Q: The target is an Actinomycetes (S)-ureidoglycine aminohydrolase cupin domain-containing protein.

Target sequence: MSDRLLSPDVLAHDLAPLTTLGDAEVGLWGMEPGVDHDTEADEVFVVLAGRGTVEFEDGEVVDLAPGVAVRLRAGERTTWTVTERLRKVYVAR

Starting minibinder: SEEEIRKNYKEVMLMKKILKEIVKRSDSPKAEEIKEEIENLMEWLKKNPGKPAVIHFYRKSVKSLARREGFDVEEFMKLVEEAQ

Modelled complex:
């Protein structure tokens, strides 16, 4: 409807692109409890809800909780462990 | 590169098949919302061909949806391929 309103409630949706900003995509992504392995895009995200960890190839582990912001670089291999349904907003290219 | 474009196209087509199978097998009382989510993702991919972030999050979103609906993603992908 309105080009300014991207979402009336970002916590009601968790698998939705929102908008393109320059070369970057802004969107919502989430994951139910479980473990996934990914190769990442160039990204910044902020956790909106949930709990878990993301582990990097060098062994670094980042705890995920509401308010945590993380920078991912294209090509990084990660292991995501989600213990409480995770929802995040991302900016990625 | 031409090779990278071909690999991305095949992966996209596989993911589209997986999304259709998720909708077909879903017994969620929110099947209409799931269908809308899938259609939105497919439209996004169509409007943004070849963009790495779009392909990346399309794939991640398909996996998350399969998990939300109770499918093991790898087993689900095998079932979709075998049903073809």
């Amino acid at each position: 409807m309105s080009d300014r309103l991207l979402s009336p409630d970002v916590l009601a949706h968790d698998l939705a692109p929102l908008t393109t900003l320059g070369d970057a995509e802004v969107g919502l992504w989430g994951m139910e409890p479980g473990v996934d392995h990914d190769t990442e895009a160039d990204e910044v995200f902020v956790v909106l809800a949930g709990r878990g960890t993301v582990e990097f190839e060098d062994g670094e582990v980042v705890d995920l909780a509401p308010g945590v912001a993380v920078r991912l670089r294209a090509g990084e291999r990660t292991t995501w462990t989600v213990t409480e349904r995770l929802r995040k907003v991302y900016v990625a290219r | 590169s031409e090779e990278e474009i071909r690999k991305n196209y095949k992966e996209v087509m596989l993911m589209k098949k997986i999304l259709k199978e998720i909708v077909k097998r879903s017994d969620s009382p929110k099947a209409e919302e799931i269908k809308e989510e899938i259609e939105n993702l497919m439209e996004w991919l169509k409007k943004n061909p070849g963009k790495p972030a779009v392909i990346h999050f399309y794939r991640k979103s398909v996996k998350s949806l399969a998990r939300r609906e109770g499918f093991d993603v790898e087993e689900f992908m095998k079932l979709v391929e075998e049903a073809q």

A: Every structure and outcome here is computed, not measured, with effects drawn from comparing predicted interfaces.

Q: The first candidate changes the binder's glutamate 37 to isoleucine and tyrosine 58 to phenylalanine. Both are helical: Glu37 sits near the target's Asp14, while Tyr58 has no steady contact. Would you expect a looser hold?

A: No, the predicted hold tightens, making this the incumbent. Ile37 grazes the target's Leu15, and Phe58 stays off the interface. Removing repulsion between two acids probably helps, though neither mutation is tested alone.

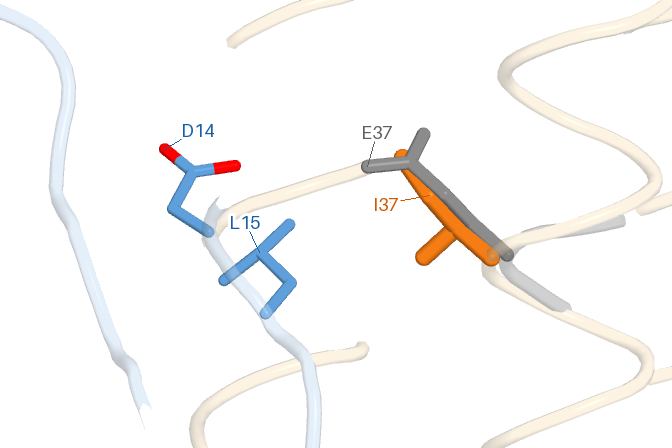
Glutamate 37 to isoleucine near the target's Asp14 and Leu15, with the old side chain gray, the new orange and target residues blue. Throughout, dashed lines are the polar contacts of just the one model drawn; the discussion ignores those that don't recur across predictions.

Q: In the binder's third helix, Phe57 lies against the target's Trp29, Glu43, Lys88, Tyr90 and Ala92, and Ser61 against its Leu15. How do phenylalanine 57 to glutamine and serine 61 to threonine change affinity?

A: They probably lower it sharply. Thr61 still meets Leu15. Gln57 hydrogen-bonds to Glu43 but leaves Trp29 and Lys88, and a polar amide may poorly suit this partly aromatic patch.

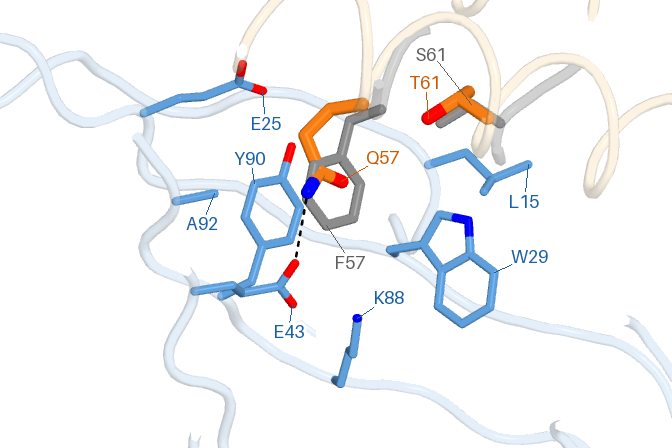
Phenylalanine 57 to glutamine and serine 61 to threonine, with target Leu15, Trp29, Glu43 and Tyr90.

Q: Binder Lys60, a helical turn beyond Phe57, contacts the target's Trp29 and forms a salt bridge with its Asp38. What is the expected outcome of phenylalanine 57 to leucine with lysine 60 to histidine?

A: Probably greatly diminished binding, with no reliable pose to inspect. Histidine is shorter and mostly neutral, so it may forfeit the salt bridge just as the neighboring ring disappears.

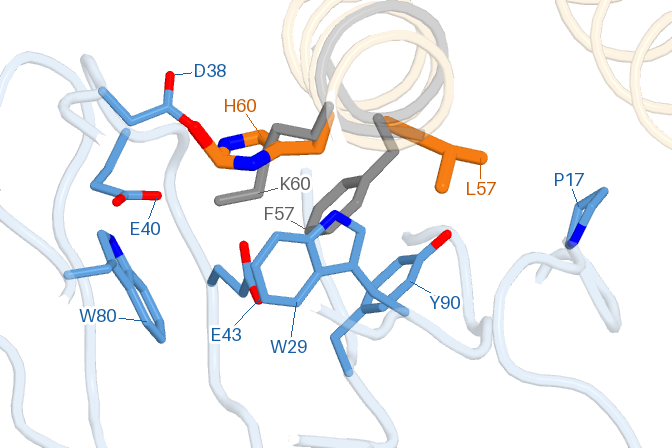
Phenylalanine 57 to leucine and lysine 60 to histidine, with target Trp29, Asp38 and Tyr90.

Q: The binder's loop residue Lys51 pairs with the target's Glu25. Where does lysine 51 to phenylalanine, plus phenylalanine 57 to methionine at the Tyr90 patch, stand against the incumbent?

A: Far behind in predicted binding. Phe51 touches the target's Thr20, Asp23 and Ala24 but cannot form the salt bridge, while Met57 leaves Lys88 and Ala92. Either loss could contribute.

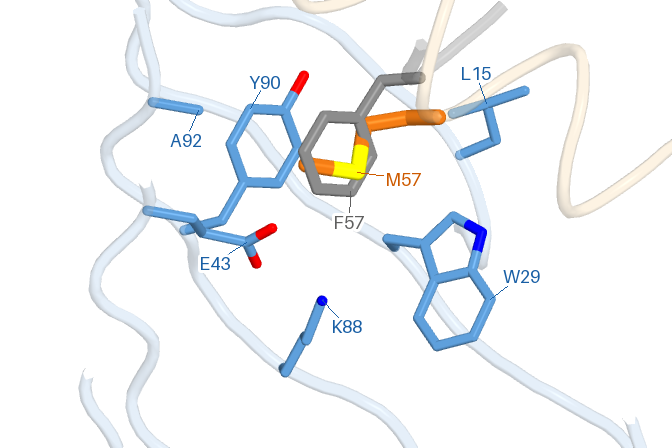
Phenylalanine 57 to methionine, with target Trp29, Lys88, Tyr90 and Ala92.

Q: Binder Glu33 has no lasting contact, while Ser64, in the third helix, touches the target's Leu15 and hydrogen-bonds to its Gly30 backbone. Would glutamate 33 to arginine and serine 64 to asparagine compromise the hold?

A: Yes, likely severely, and the binder cannot be placed with confidence. Asparagine may be too large where serine's small hydroxyl reaches the backbone.

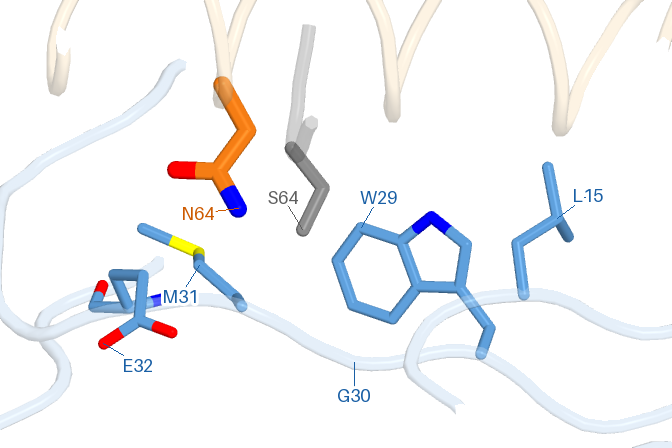
Serine 64 to asparagine, with target Leu15, Trp29 and Gly30.

Q: Binder Val54 rests against the target's Glu25, a turn before Phe57 and its Tyr90 patch. Would you expect valine 54 to arginine and phenylalanine 57 to valine to loosen the hold?

A: No, the predicted hold is about the same, and the incumbent stays. Arg54 forms a salt bridge with Glu25 and a hydrogen bond to the target's Thr20, while Val57 keeps only Tyr90. The new polar contacts may offset the lost packing, so the ring is not indispensable.

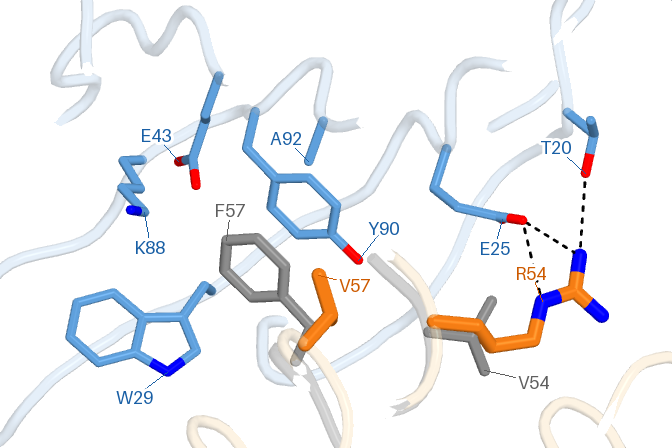
Valine 54 to arginine and phenylalanine 57 to valine, with target Thr20, Glu25 and Tyr90.

Q: The binder's loop residue Asn48 brushes the target's Glu25, and its helical Ala53 meets the target's Ala92 and Arg93. How do asparagine 48 to aspartate and alanine 53 to arginine change affinity?

A: They probably lower it greatly. Asp48 makes no steady contact. Arg53 reaches the target's Asp23 backbone but leaves Ala92, and binder Lys51 and Val54 both lose Glu25. A long, positive side chain beside Arg93 may unsettle this corner.

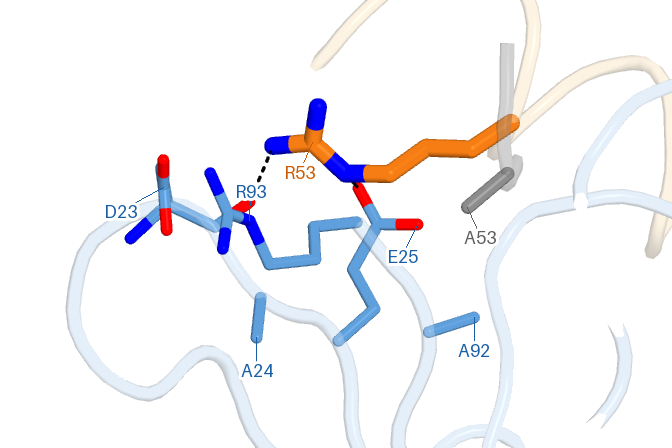
Alanine 53 to arginine, with target Asp23, Glu25, Ala92 and Arg93.

Q: Leu41, in the binder's second helix, skims the target's Leu15 and Pro17. What is the expected outcome of leucine 41 to lysine, with lysine 51 to asparagine at the Glu25 salt bridge?

A: Probably diminished binding. Lys41 hydrogen-bonds to the Leu15 backbone, and Asn51 to the target's Asp23 backbone. These apparently fail to repay the lost salt bridge and the lost packing of binder Trp44 against Glu25 and Ser61 against Leu15.

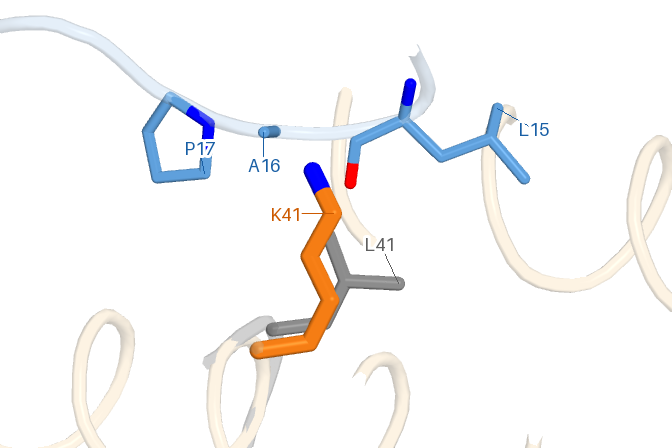
Leucine 41 to lysine, with target Leu15, Ala16 and Pro17.

Q: Binder Lys60 pairs with the target's Asp38, and Ser64 bonds to its Gly30 backbone. Where does lysine 60 to aspartate with serine 64 to leucine stand against the incumbent?

A: Far behind in the prediction, without a trustworthy pose. Aspartate would face a like charge, and leucine adds bulk while removing the hydroxyl. Either could be responsible.

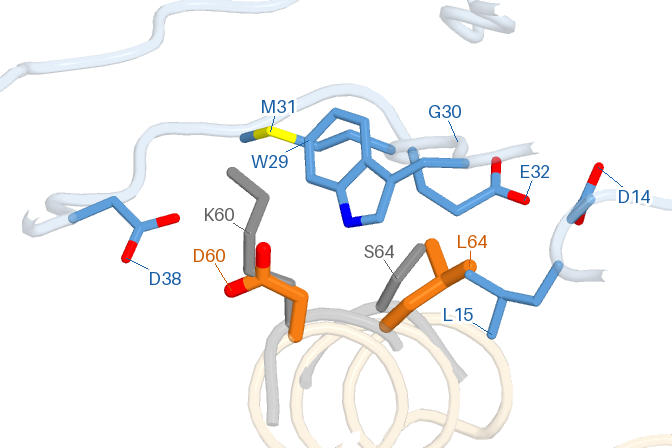
Lysine 60 to aspartate and serine 64 to leucine, with target Leu15, Gly30 and Asp38.

Q: Binder Leu41 only skims the target's Leu15 and Pro17, and Val73, in the fourth helix, has no stable contact. Would leucine 41 to asparagine and valine 73 to glutamate compromise the hold?

A: Unlikely; it probably tightens, and this candidate becomes the incumbent. Asn41 hydrogen-bonds to the Leu15 backbone. Glu73 bonds to the side chain and backbone of the target's His37, despite the nearby Asp36. Binder Trp44 gains the target's Leu18, Thr19 and Thr20. Together these seem to outweigh losing the Lys51 salt bridge.

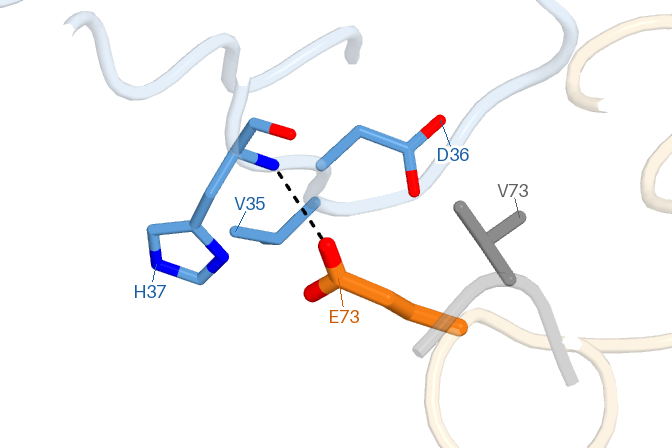
Valine 73 to glutamate by target Asp36 and His37, with the old binder laid onto the new pose.

Q: Trp44, in the binder's second helix, covers the target's Pro17 through Thr20 and hydrogen-bonds to its Glu25, while Glu73 holds its His37. Would you expect tryptophan 44 to phenylalanine and glutamate 73 to methionine to loosen the hold?

A: Yes, it is predicted to loosen. Phe44 keeps much of the packing but lacks the ring NH that can bond to Glu25, and Met73 loses contact. The missing hydrogen bonds are the likely cost.

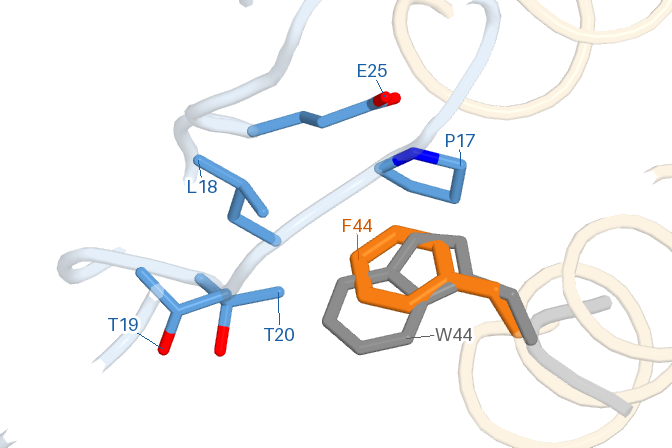
Tryptophan 44 to phenylalanine, with target Pro17 through Thr20 and Glu25.

Q: Arg68, late in the binder's third helix, touches the target's Leu15 and forms salt bridges with its Asp14 and Glu32. How does arginine 68 to methionine, with glutamate 73 to arginine at the His37 contact, change affinity?

A: It probably lowers it steeply. Met68 makes only glancing contacts, and Arg73 none that persist. Losing both the charge pairing and the His37 bonds plausibly explains this.

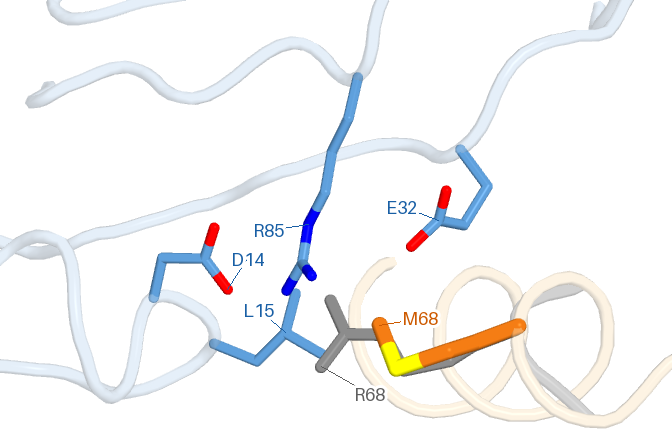
Arginine 68 to methionine, with target Asp14, Leu15, Glu32 and Arg85.

Q: Binder Leu65 sits against the target's Leu15, a turn before Arg68 and its salt bridges. What is the expected outcome of leucine 65 to tryptophan and arginine 68 to tyrosine?

A: Probably much weaker binding, and the pose is uncertain. Two large rings may crowd Leu15, and tyrosine cannot supply the positive charge.

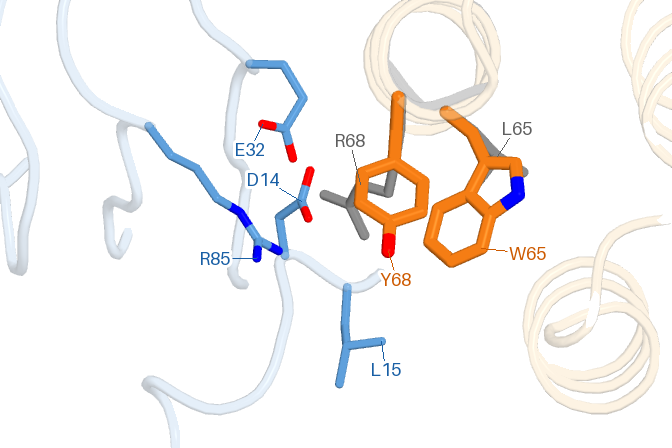
Leucine 65 to tryptophan and arginine 68 to tyrosine, with target Asp14, Leu15 and Glu32.

Q: Binder Phe57 still covers the Tyr90 patch, and Lys63 touches the target's Asp36 and bonds to its His37 backbone. Where does phenylalanine 57 to isoleucine with lysine 63 to tyrosine stand against the incumbent?

A: Far behind in predicted binding, with no dependable placement. Tyrosine removes a positive charge beside an acidic stretch, and isoleucine may cover the patch less well, but the effects cannot be separated.

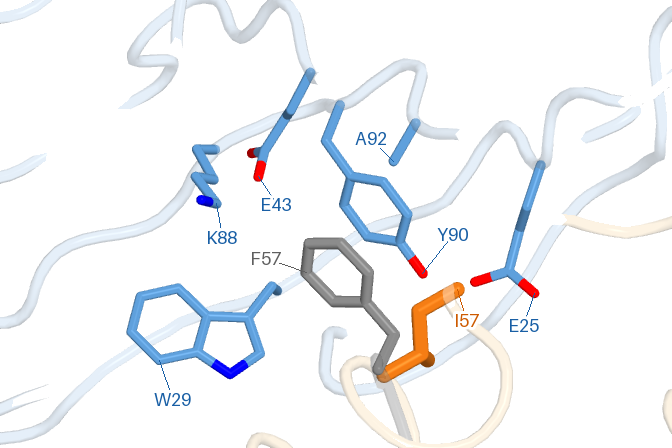
Phenylalanine 57 to isoleucine, laid onto the earlier design's pose, with target Trp29, Tyr90 and Ala92.

Q: Binder Ile37 touches the target's Leu15. Arg67, in the third helix, lies along the target's Met31, Glu32 and Gly34, bonds to its Val35 backbone and pairs with its Asp36. Would isoleucine 37 to leucine and arginine 67 to glutamine compromise the hold?

A: Yes, likely badly. Leu37 keeps Leu15, but the shorter, neutral Gln67 merely brushes Met31 and Glu32. Losing arginine's hydrogen bond and salt bridge is the likelier cause.

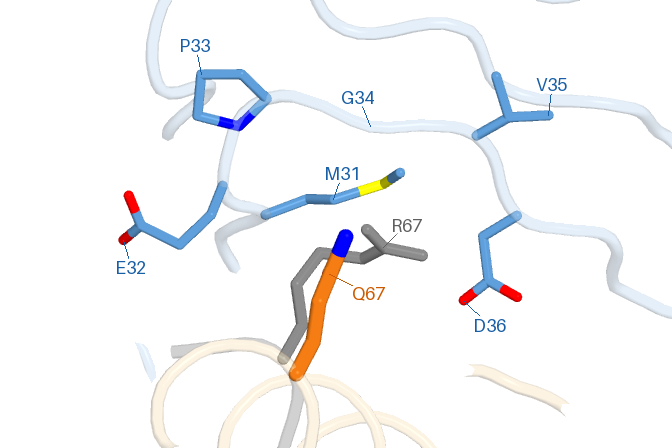
Arginine 67 to glutamine, with target Met31 through Asp36.

Q: Binder Ala53 meets the target's Ala92 and Arg93, and Ser61 its Leu15. Would you expect alanine 53 to isoleucine and serine 61 to threonine to loosen the hold?

A: No, the predicted hold tightens, giving a new incumbent. Ile53 keeps its partners and adds the target's Glu25, while Thr61 stays on Leu15. Modest uncharged bulk may improve the fit, although binder Phe57 now touches only Tyr90 and Ala92. This also suggests glutamine was the problem when threonine 61 appeared earlier.

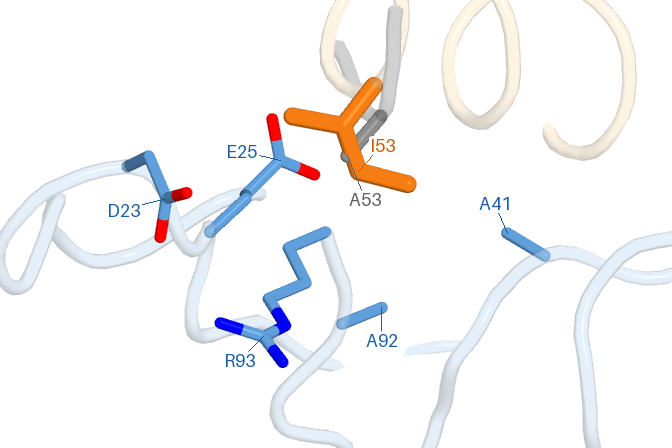
Alanine 53 to isoleucine, with target Glu25, Ala92 and Arg93.

Q: Binder Asn41 bonds to the target's Leu15 backbone, and Phe57 rests on its Tyr90 and Ala92. How do asparagine 41 to leucine and phenylalanine 57 to glutamine change affinity?

A: They probably lower it sharply. Leu41 touches the target's Pro17 but loses the hydrogen bond, and Gln57 trades Ala92 for Glu25. Glutamine again seems a poor match here, though both mutations may contribute.

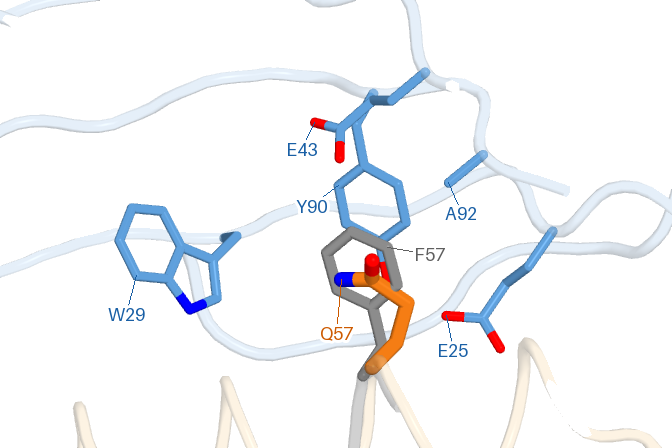
Phenylalanine 57 to glutamine, with target Glu25, Tyr90 and Ala92.

Q: Binder Arg59 now pairs with the target's Asp38, and Ser64 nestles against its Leu15, Trp29 and Gly30 backbone. What is the expected outcome of arginine 59 to asparagine and serine 64 to glutamate?

A: Probably greatly diminished binding. Asn59 loses contact. Glu64 swaps the Gly30 bond for one to the target's Glu32 backbone and approaches its Asp36. Both mutations make the binder more negative opposite an acidic surface, a likely penalty.

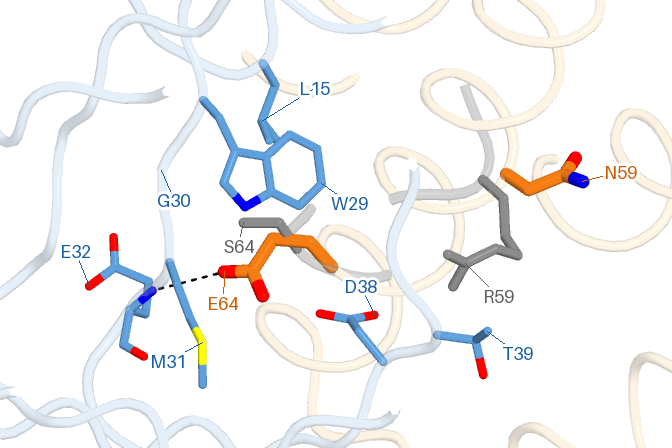
Arginine 59 to asparagine and serine 64 to glutamate, with target Gly30, Glu32 and Asp38.

Q: Which design is best overall?

A: The incumbent carrying Ile37, Asn41, Ile53, Phe58, Thr61 and Glu73, which has a confidently modelled interface and is predicted to bind far better than the start.

Final sequence: SEEEIRKNYKEVMLMKKILKEIVKRSDSPKAEEIKEIIENNMEWLKKNPGKPIVIHFFRKTVKSLARREGFDEEEFMKLVEEAQ

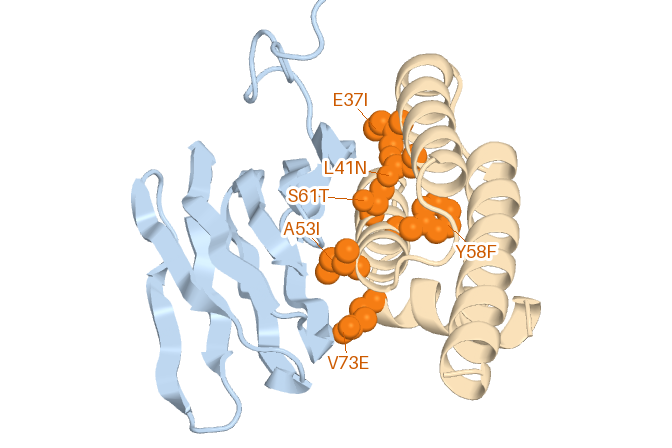
The final complex, target pale blue and binder pale orange, with side chains that differ from the start as orange spheres.

Q: What does this target want from a binder?

A: The predictions favor a third helix presenting positive side chains at 59, 60, 63, 67 and 68 toward the target's acidic Asp14, Glu32, Asp36, Asp38 and Glu40. Around the target's Leu15, they favor moderately sized, uncharged binder residues: Ile37, Thr61 and Leu65. Binder Ile53 and Phe57 cover the target's Ala92 region, though valine at 57 holds level when accompanied by Arg54.

Hydrogen bonds complete the interface, linking binder Asn41 to the target's Leu15 backbone, Trp44 to its Glu25, Ser64 to its Gly30 backbone and Glu73 to its His37.

The predictions disfavor enlarging Ser64, removing those positive charges, glutamine at 57, arginine at 53 and large rings at 65 and 68. Because the mutations come in pairs, each single-position preference remains an inference.